Nanobody variants against a bacterial HicA toxin

The surface this nanobody covers is a stretch of beta strands and an adjoining loop on a bacterial HicA family toxin, from a type II toxin-antitoxin system. The strands present charged and polar side chains, and the loop carries a phenylalanine.

Target sequence: MKIPRNLSGKELVKILEKFGYEVSRKKGSHVRLTHFQKGLHITIPMHNPLKLGTLSGILTDVSEQLNISKEEILK

Starting nanobody: QLQLVESGGGLVQAGGSLRLSCTASGSTSLMGWFRQGPGKEREFVAVINVDSGKTYYVDSVKGRFTISRDNAKNTLYLQMNSLKSEDTAVYYCAAVASGNPSIRYWGKGTRVTVSS

The two are predicted to dock like this:
Amino acid sequence: MKIPRNLSGKELVKILEKFGYEVSRKKGSHVRLTHFQKGLHITIPMHNPLKLGTLSGILTDVSEQLNISKEEILK
Amino acid sequence: QLQLVESGGGLVQAGGSLRLSCTASGSTSLMGWFRQGPGKEREFVAVINVDSGKTYYVDSVKGRFTISRDNAKNTLYLQMNSLKSEDTAVYYCAAVASGNPSIRYWGKGTRVTVSS
């Protein structure tokens, strides 16, 4: 699966909201998302675009937290 | 340290309605409800994002329960309509504090019993 090169932090937040994450704090250029139901959290830099390494790392973390594939996250 | 105090639980007949309240002692970014039925694990019911007003519900309560918040009173509500015996549970208020988003705070719970 290829990682999108043009995805922004803002767009990633919207994607993750479909999976139960909600913005719970903003600090500088970063936002904290909390998965209220599961008690999980992740931090996203609000860059446009996200660096591919950063995006890949966040997708890995979410994939492990929710036990779903990166393909399912990005579908 | 965030404190949450629930109220409004009680005994109600199936098909009836009940409104739960939860007052928070401080600033919150997310507030919501969980419930634990007899012999069951605690399950998610609903959440509201304090800033955006966005809400999310577990499928089993959609169309019957409404989560809302009164910002002036720092109070969360759960309006429960068309109650079923399956809704019998202890209902817990939960929240994420604005200053520490890594911790979910919990109330003591309020009991709801739905009789058939």

Residues are numbered sequentially along each chain, without an antibody numbering scheme. All structures and outcomes here are computed predictions that have not been checked by experiment. Each trial mutates the best design so far, called the incumbent, and is compared with it.

1. R104T, in CDR3, is predicted to bind far more weakly. The binder's Arg104 hydrogen bonds to the backbone of target Phe36 and Gln37 and rests against Gly39. Threonine is probably too short to reach that loop, though the variant has no reliable binding geometry to inspect.

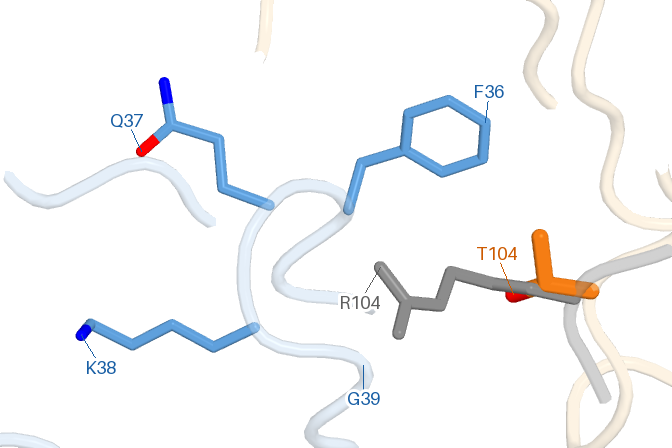
R104T beside target Phe36, Gln37, Lys38 and Gly39, with the old side chain gray, the new one orange and target residues blue. These views use one predicted model apiece and draw its polar contacts as dashes; a bond that most other predictions lack is treated as absent in the text.

2. With R104M, predicted binding is essentially unchanged, so the starting design stays. Methionine trades the backbone hydrogen bonds for packing against target Phe36, while binder Ala94 loses touch with that ring and binder Pro101 loses its bond to target Thr34. The new nonpolar contact may offset these losses.

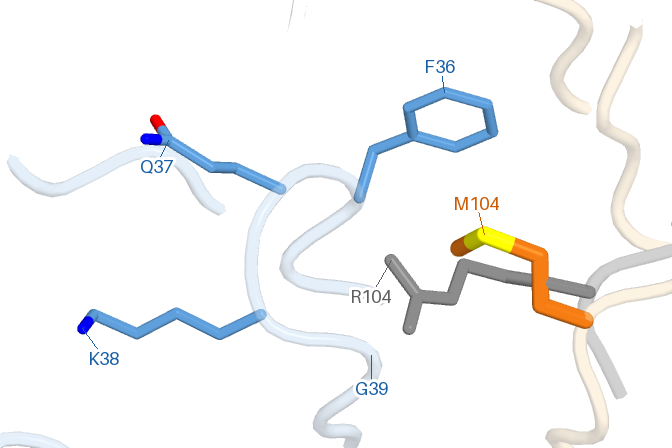
R104M beside the target loop from Phe36 to Gly39.

3. L30K, in CDR1, greatly reduces predicted binding. The binder's Leu30 lies against target Glu22, Thr34 and Phe36, and the lysine variant cannot be placed with confidence. Burying a charge beside the aromatic ring likely costs more than pairing with the glutamate could return.

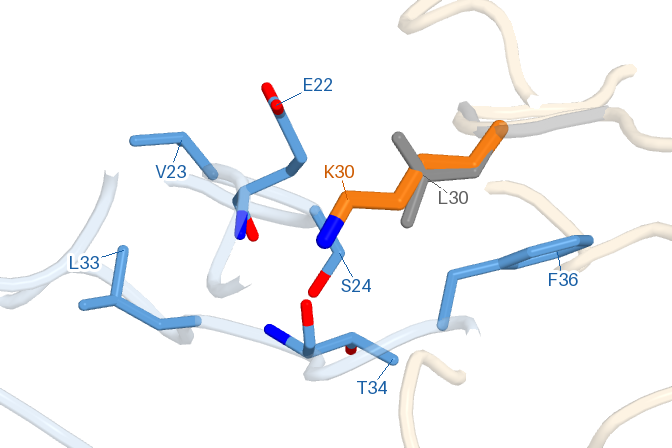
L30K laid onto the earlier pose, with target Glu22, Ser24, Thr34 and Phe36.

4. S102D, in CDR3, is predicted to bind more tightly and becomes the incumbent. The serine's hydrogen bond to target Arg32 gives way to a salt bridge, and the aspartate also packs and hydrogen bonds with target His41. A negative charge seems well matched to this basic patch.

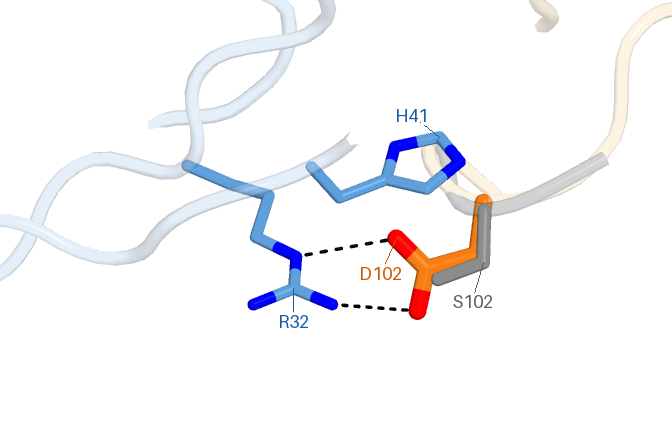
S102D with target Arg32 and His41.

5. A94V/G99S improves predicted binding, and both CDR3 mutations are carried forward. Binder residue 94 contacts target Phe36 before and after, while residue 99 only grazes target Arg25 in either form. Valine may fill the space by the ring better, but the contacts show no clear cause and neither mutation is tested alone.

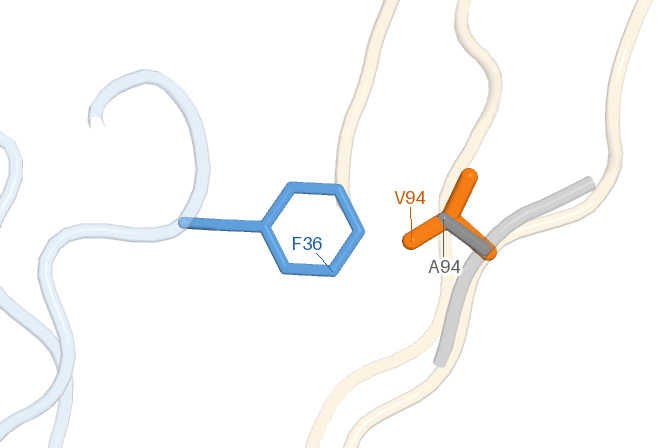
A94V with target Phe36.

6. D102Y is predicted to bind much more weakly. Tyrosine hydrogen bonds and packs with target Arg32, but the salt bridge and the target His41 contact disappear, and binder Pro101 no longer touches target Ser24. A bulky neutral ring appears to be a poor substitute for the compact carboxylate.

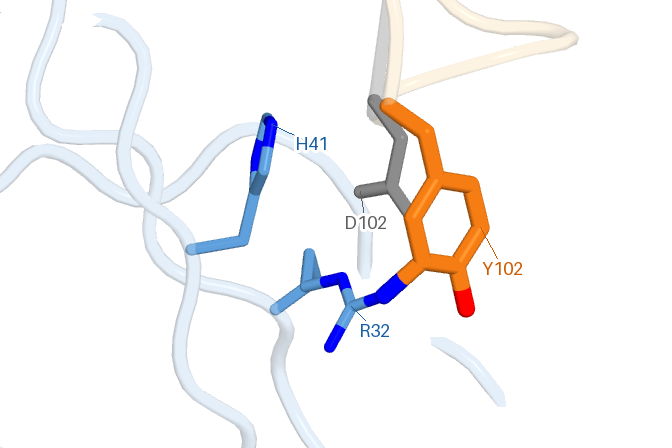
D102Y with target Arg32 and His41.

7. For V47L/D102L, predicted binding is sharply reduced. In the incumbent, Val47 at the start of CDR2 touches target Phe36, and Asp102 pairs with target Arg32. The variant gives no trustworthy arrangement. Losing the charge is a plausible cause, though the two mutations cannot be separated.

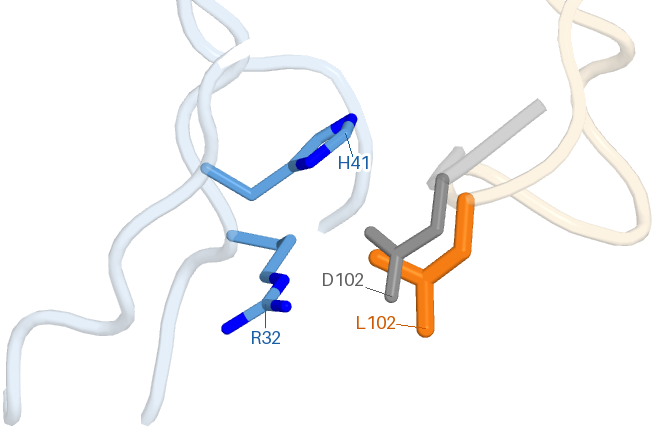
D102L laid onto the earlier pose, with target Arg32 and His41.

8. K54R, in CDR2, improves predicted binding and joins the incumbent. Lysine forms a salt bridge with Glu17 in the target's helix. Arginine forms salt bridges with both target Glu17 and Glu22, lies against them, and hydrogen bonds to the Glu17 backbone. Its broad guanidinium group probably spans the acids in a way that lysine's single amine cannot.

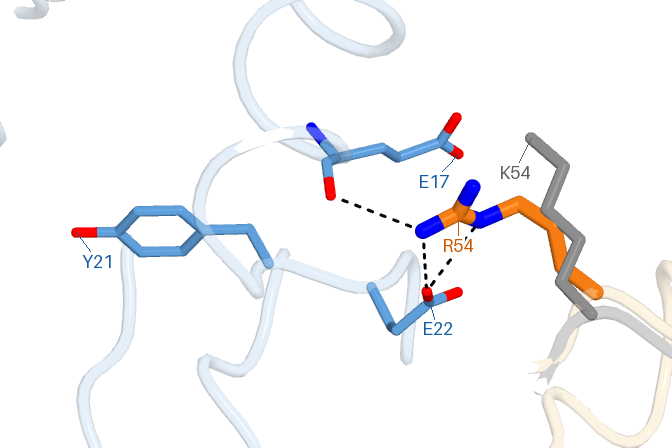
K54R with target Glu17, Tyr21 and Glu22.

9. D102T is predicted to bind more weakly. The salt bridge to target Arg32 and the packing with His41 are gone, leaving a backbone hydrogen bond to that histidine. Since threonine is small and polar, the result suggests that aspartate's charge matters as well as its size.

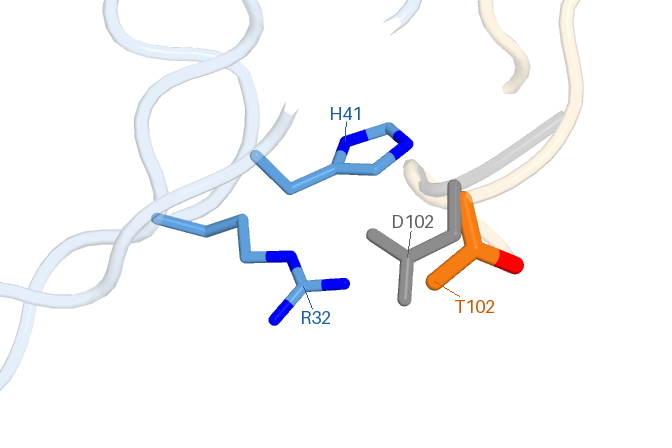
D102T with target Arg32 and His41.

10. R104V brings a large reduction in predicted binding. Valine makes no lasting contact where arginine bonded to the target loop, and binder Pro101 loses its backbone bond to target Thr34. Together with threonine and methionine at this position, this suggests that reach matters more than charge.

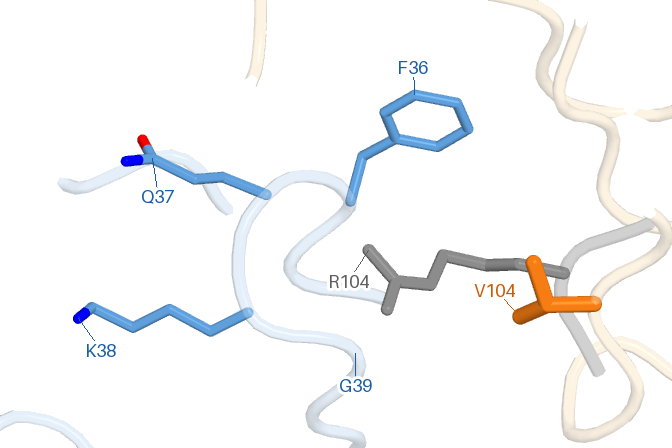
R104V beside the target loop from Phe36 to Gly39.

11. S29Q, in CDR1, leaves predicted binding about the same and is not kept. Glutamine still touches target Ser24 but lacks serine's hydrogen bond to its backbone. Binder Ser98 gains packing and a backbone hydrogen bond with target Arg25, which may compensate.

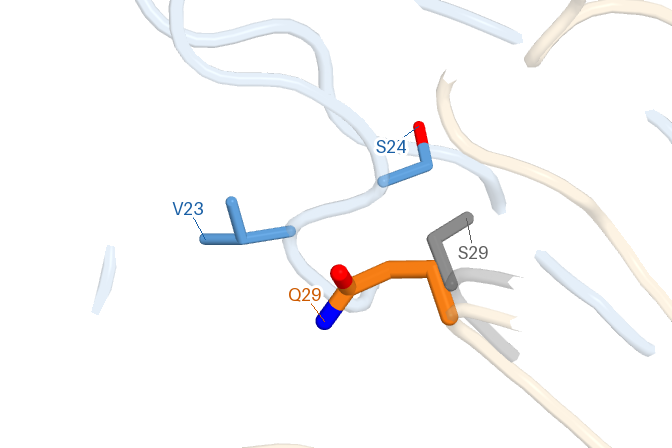
S29Q with target Val23 and Ser24.

12. L30F/V94M is predicted to bind far more weakly. Both larger side chains still reach target Phe36, but the nanobody shifts, and its residue 30 exchanges target Thr34 for Val23. Binder Ser29 lets go of target Ser24, and binder Phe34 of target Phe36. Crowding probably outweighs the new contacts of binder Tyr56 with target Glu17, Gly20 and Glu22.

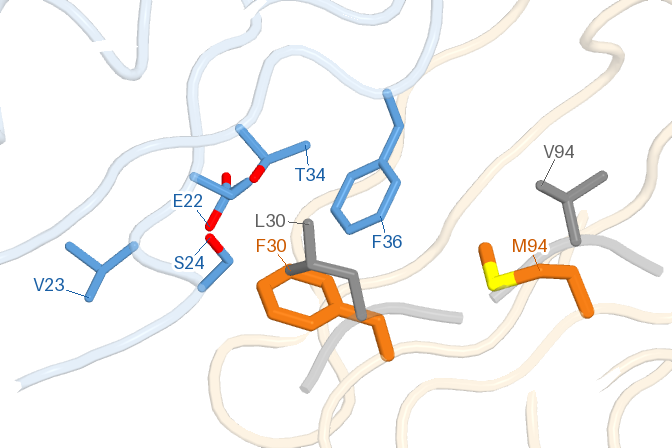
L30F/V94M with target Glu22, Val23, Ser24, Thr34 and Phe36.

13. Predicted binding is greatly reduced by V47K/V96N. The two binder valines, in CDR2 and CDR3, both sit against target Phe36, and no dependable complex emerges once they are replaced. Charged and polar groups presumably suit this hydrophobic pocket poorly, although either mutation could dominate.

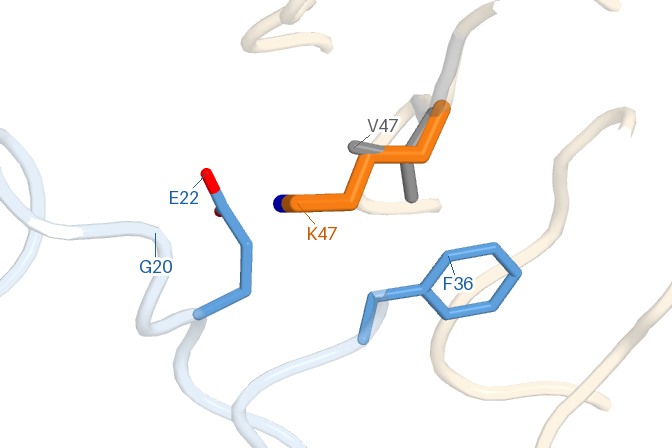
V47K laid onto the earlier pose, with target Gly20, Glu22 and Phe36.

14. V47F makes no appreciable difference to predicted binding, so valine stays. Phenylalanine retains the contact with target Phe36 and extends to Glu22. Binder Tyr56 gains hydrogen bonds to target Glu17 and Glu22, while binder Asn49 gains packing with Glu22 and loses its bond to the target Val23 backbone. There seems to be room for a larger hydrophobic group, with no net benefit.

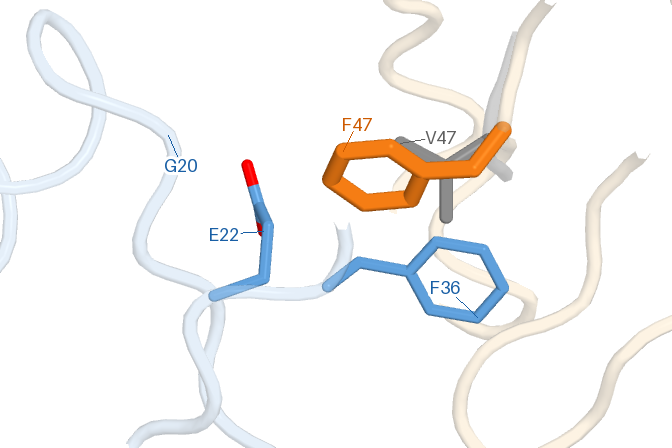
V47F with target Gly20, Glu22 and Phe36.

15. G32R/R104S is predicted to bind much more weakly. The binder's framework Gly32 only brushes target Phe36, so an arginine there could crowd the ring, while serine probably cannot reach the loop backbone that binder Arg104 holds. The variant's placement is too uncertain to confirm either explanation.

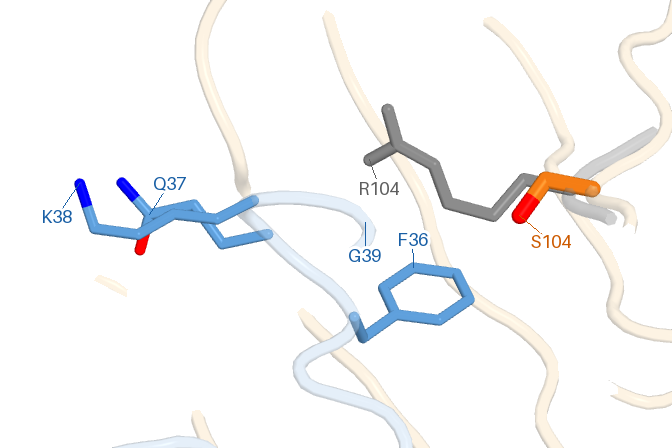
R104S laid onto the earlier pose, with target Phe36 through Gly39.

16. L30F on its own strongly reduces predicted binding. Phenylalanine keeps leucine's partners and adds target Val23, and binder Tyr56 gains contact with target Glu22. However, binder Ser29 and Asn49 lose their hydrogen bonds to the target backbone at Ser24 and Val23, and binder Arg54 loses packing with target Glu17. The ring may be pushing its neighbors off the target, which could also account for trial 12.

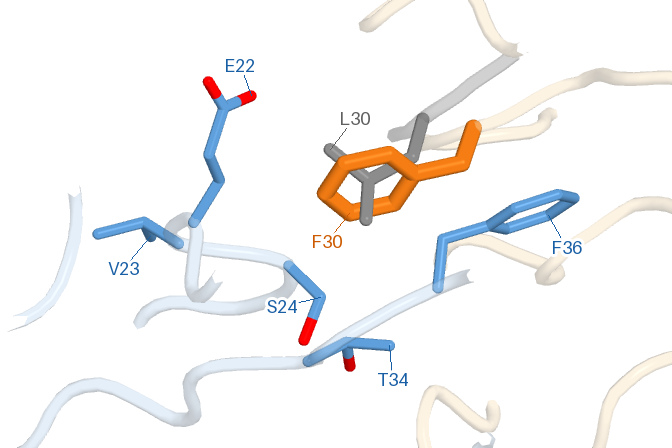
L30F with target Glu22, Val23, Ser24, Thr34 and Phe36.

17. With V96L, the nanobody is predicted to bind more weakly. Leucine keeps the contact with target Phe36 and adds Thr34, but binder Pro101 comes away from target Arg32. The extra length may displace that part of CDR3.

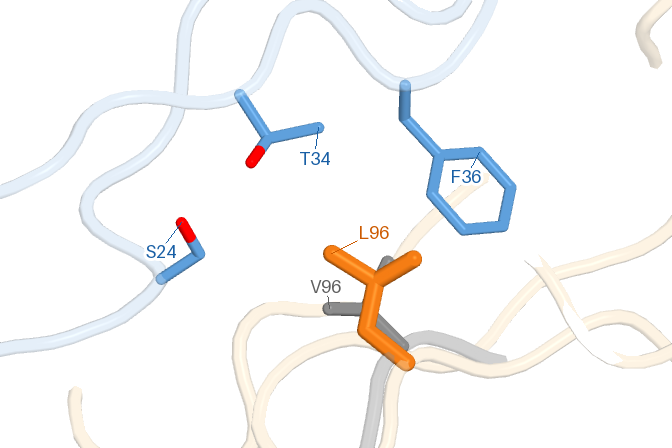
V96L with target Ser24, Thr34 and Phe36.

The best design of the series is the incumbent from trial 8, carrying K54R/A94V/G99S/S102D. It is predicted to bind far more tightly than the start, with moderate confidence in the modelled interface.

Final nanobody: QLQLVESGGGLVQAGGSLRLSCTASGSTSLMGWFRQGPGKEREFVAVINVDSGRTYYVDSVKGRFTISRDNAKNTLYLQMNSLKSEDTAVYYCVAVASSNPDIRYWGKGTRVTVSS

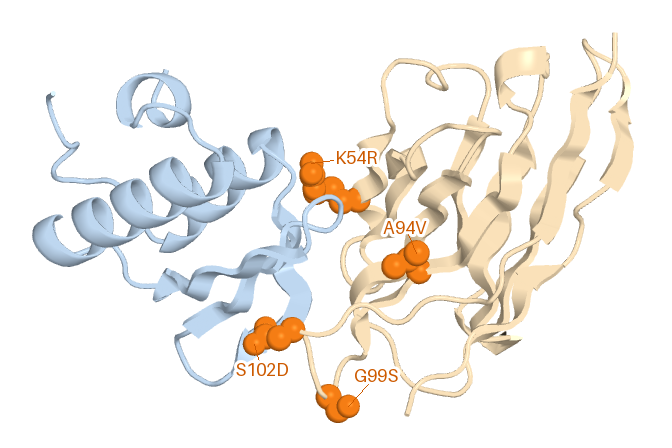
The final complex, with the target pale blue, the binder pale orange and the side chains that differ from the start as orange spheres.

Against this target, the predictions favor a closely fitted hydrophobic pocket around target Phe36, built from binder Leu30, Phe34, Phe44, Val47, Val94 and Val96. Binder position 47 tolerates phenylalanine, but position 30 prefers leucine and position 96 prefers valine. Binder Val94 is supported only together with Ser99, whose backbone bonds to target Arg25 in the final model.

Around the pocket, they favor complementary charges: aspartate at binder position 102 for target Arg32 and His41, and arginine at binder position 54 for target Glu17 and Glu22. Binder position 104 appears to need a long side chain, arginine or methionine, to reach the target loop. The changes to avoid are charged or polar groups in the pocket, extra bulk at 30 or 96, neutral residues at 102 and short side chains at 104.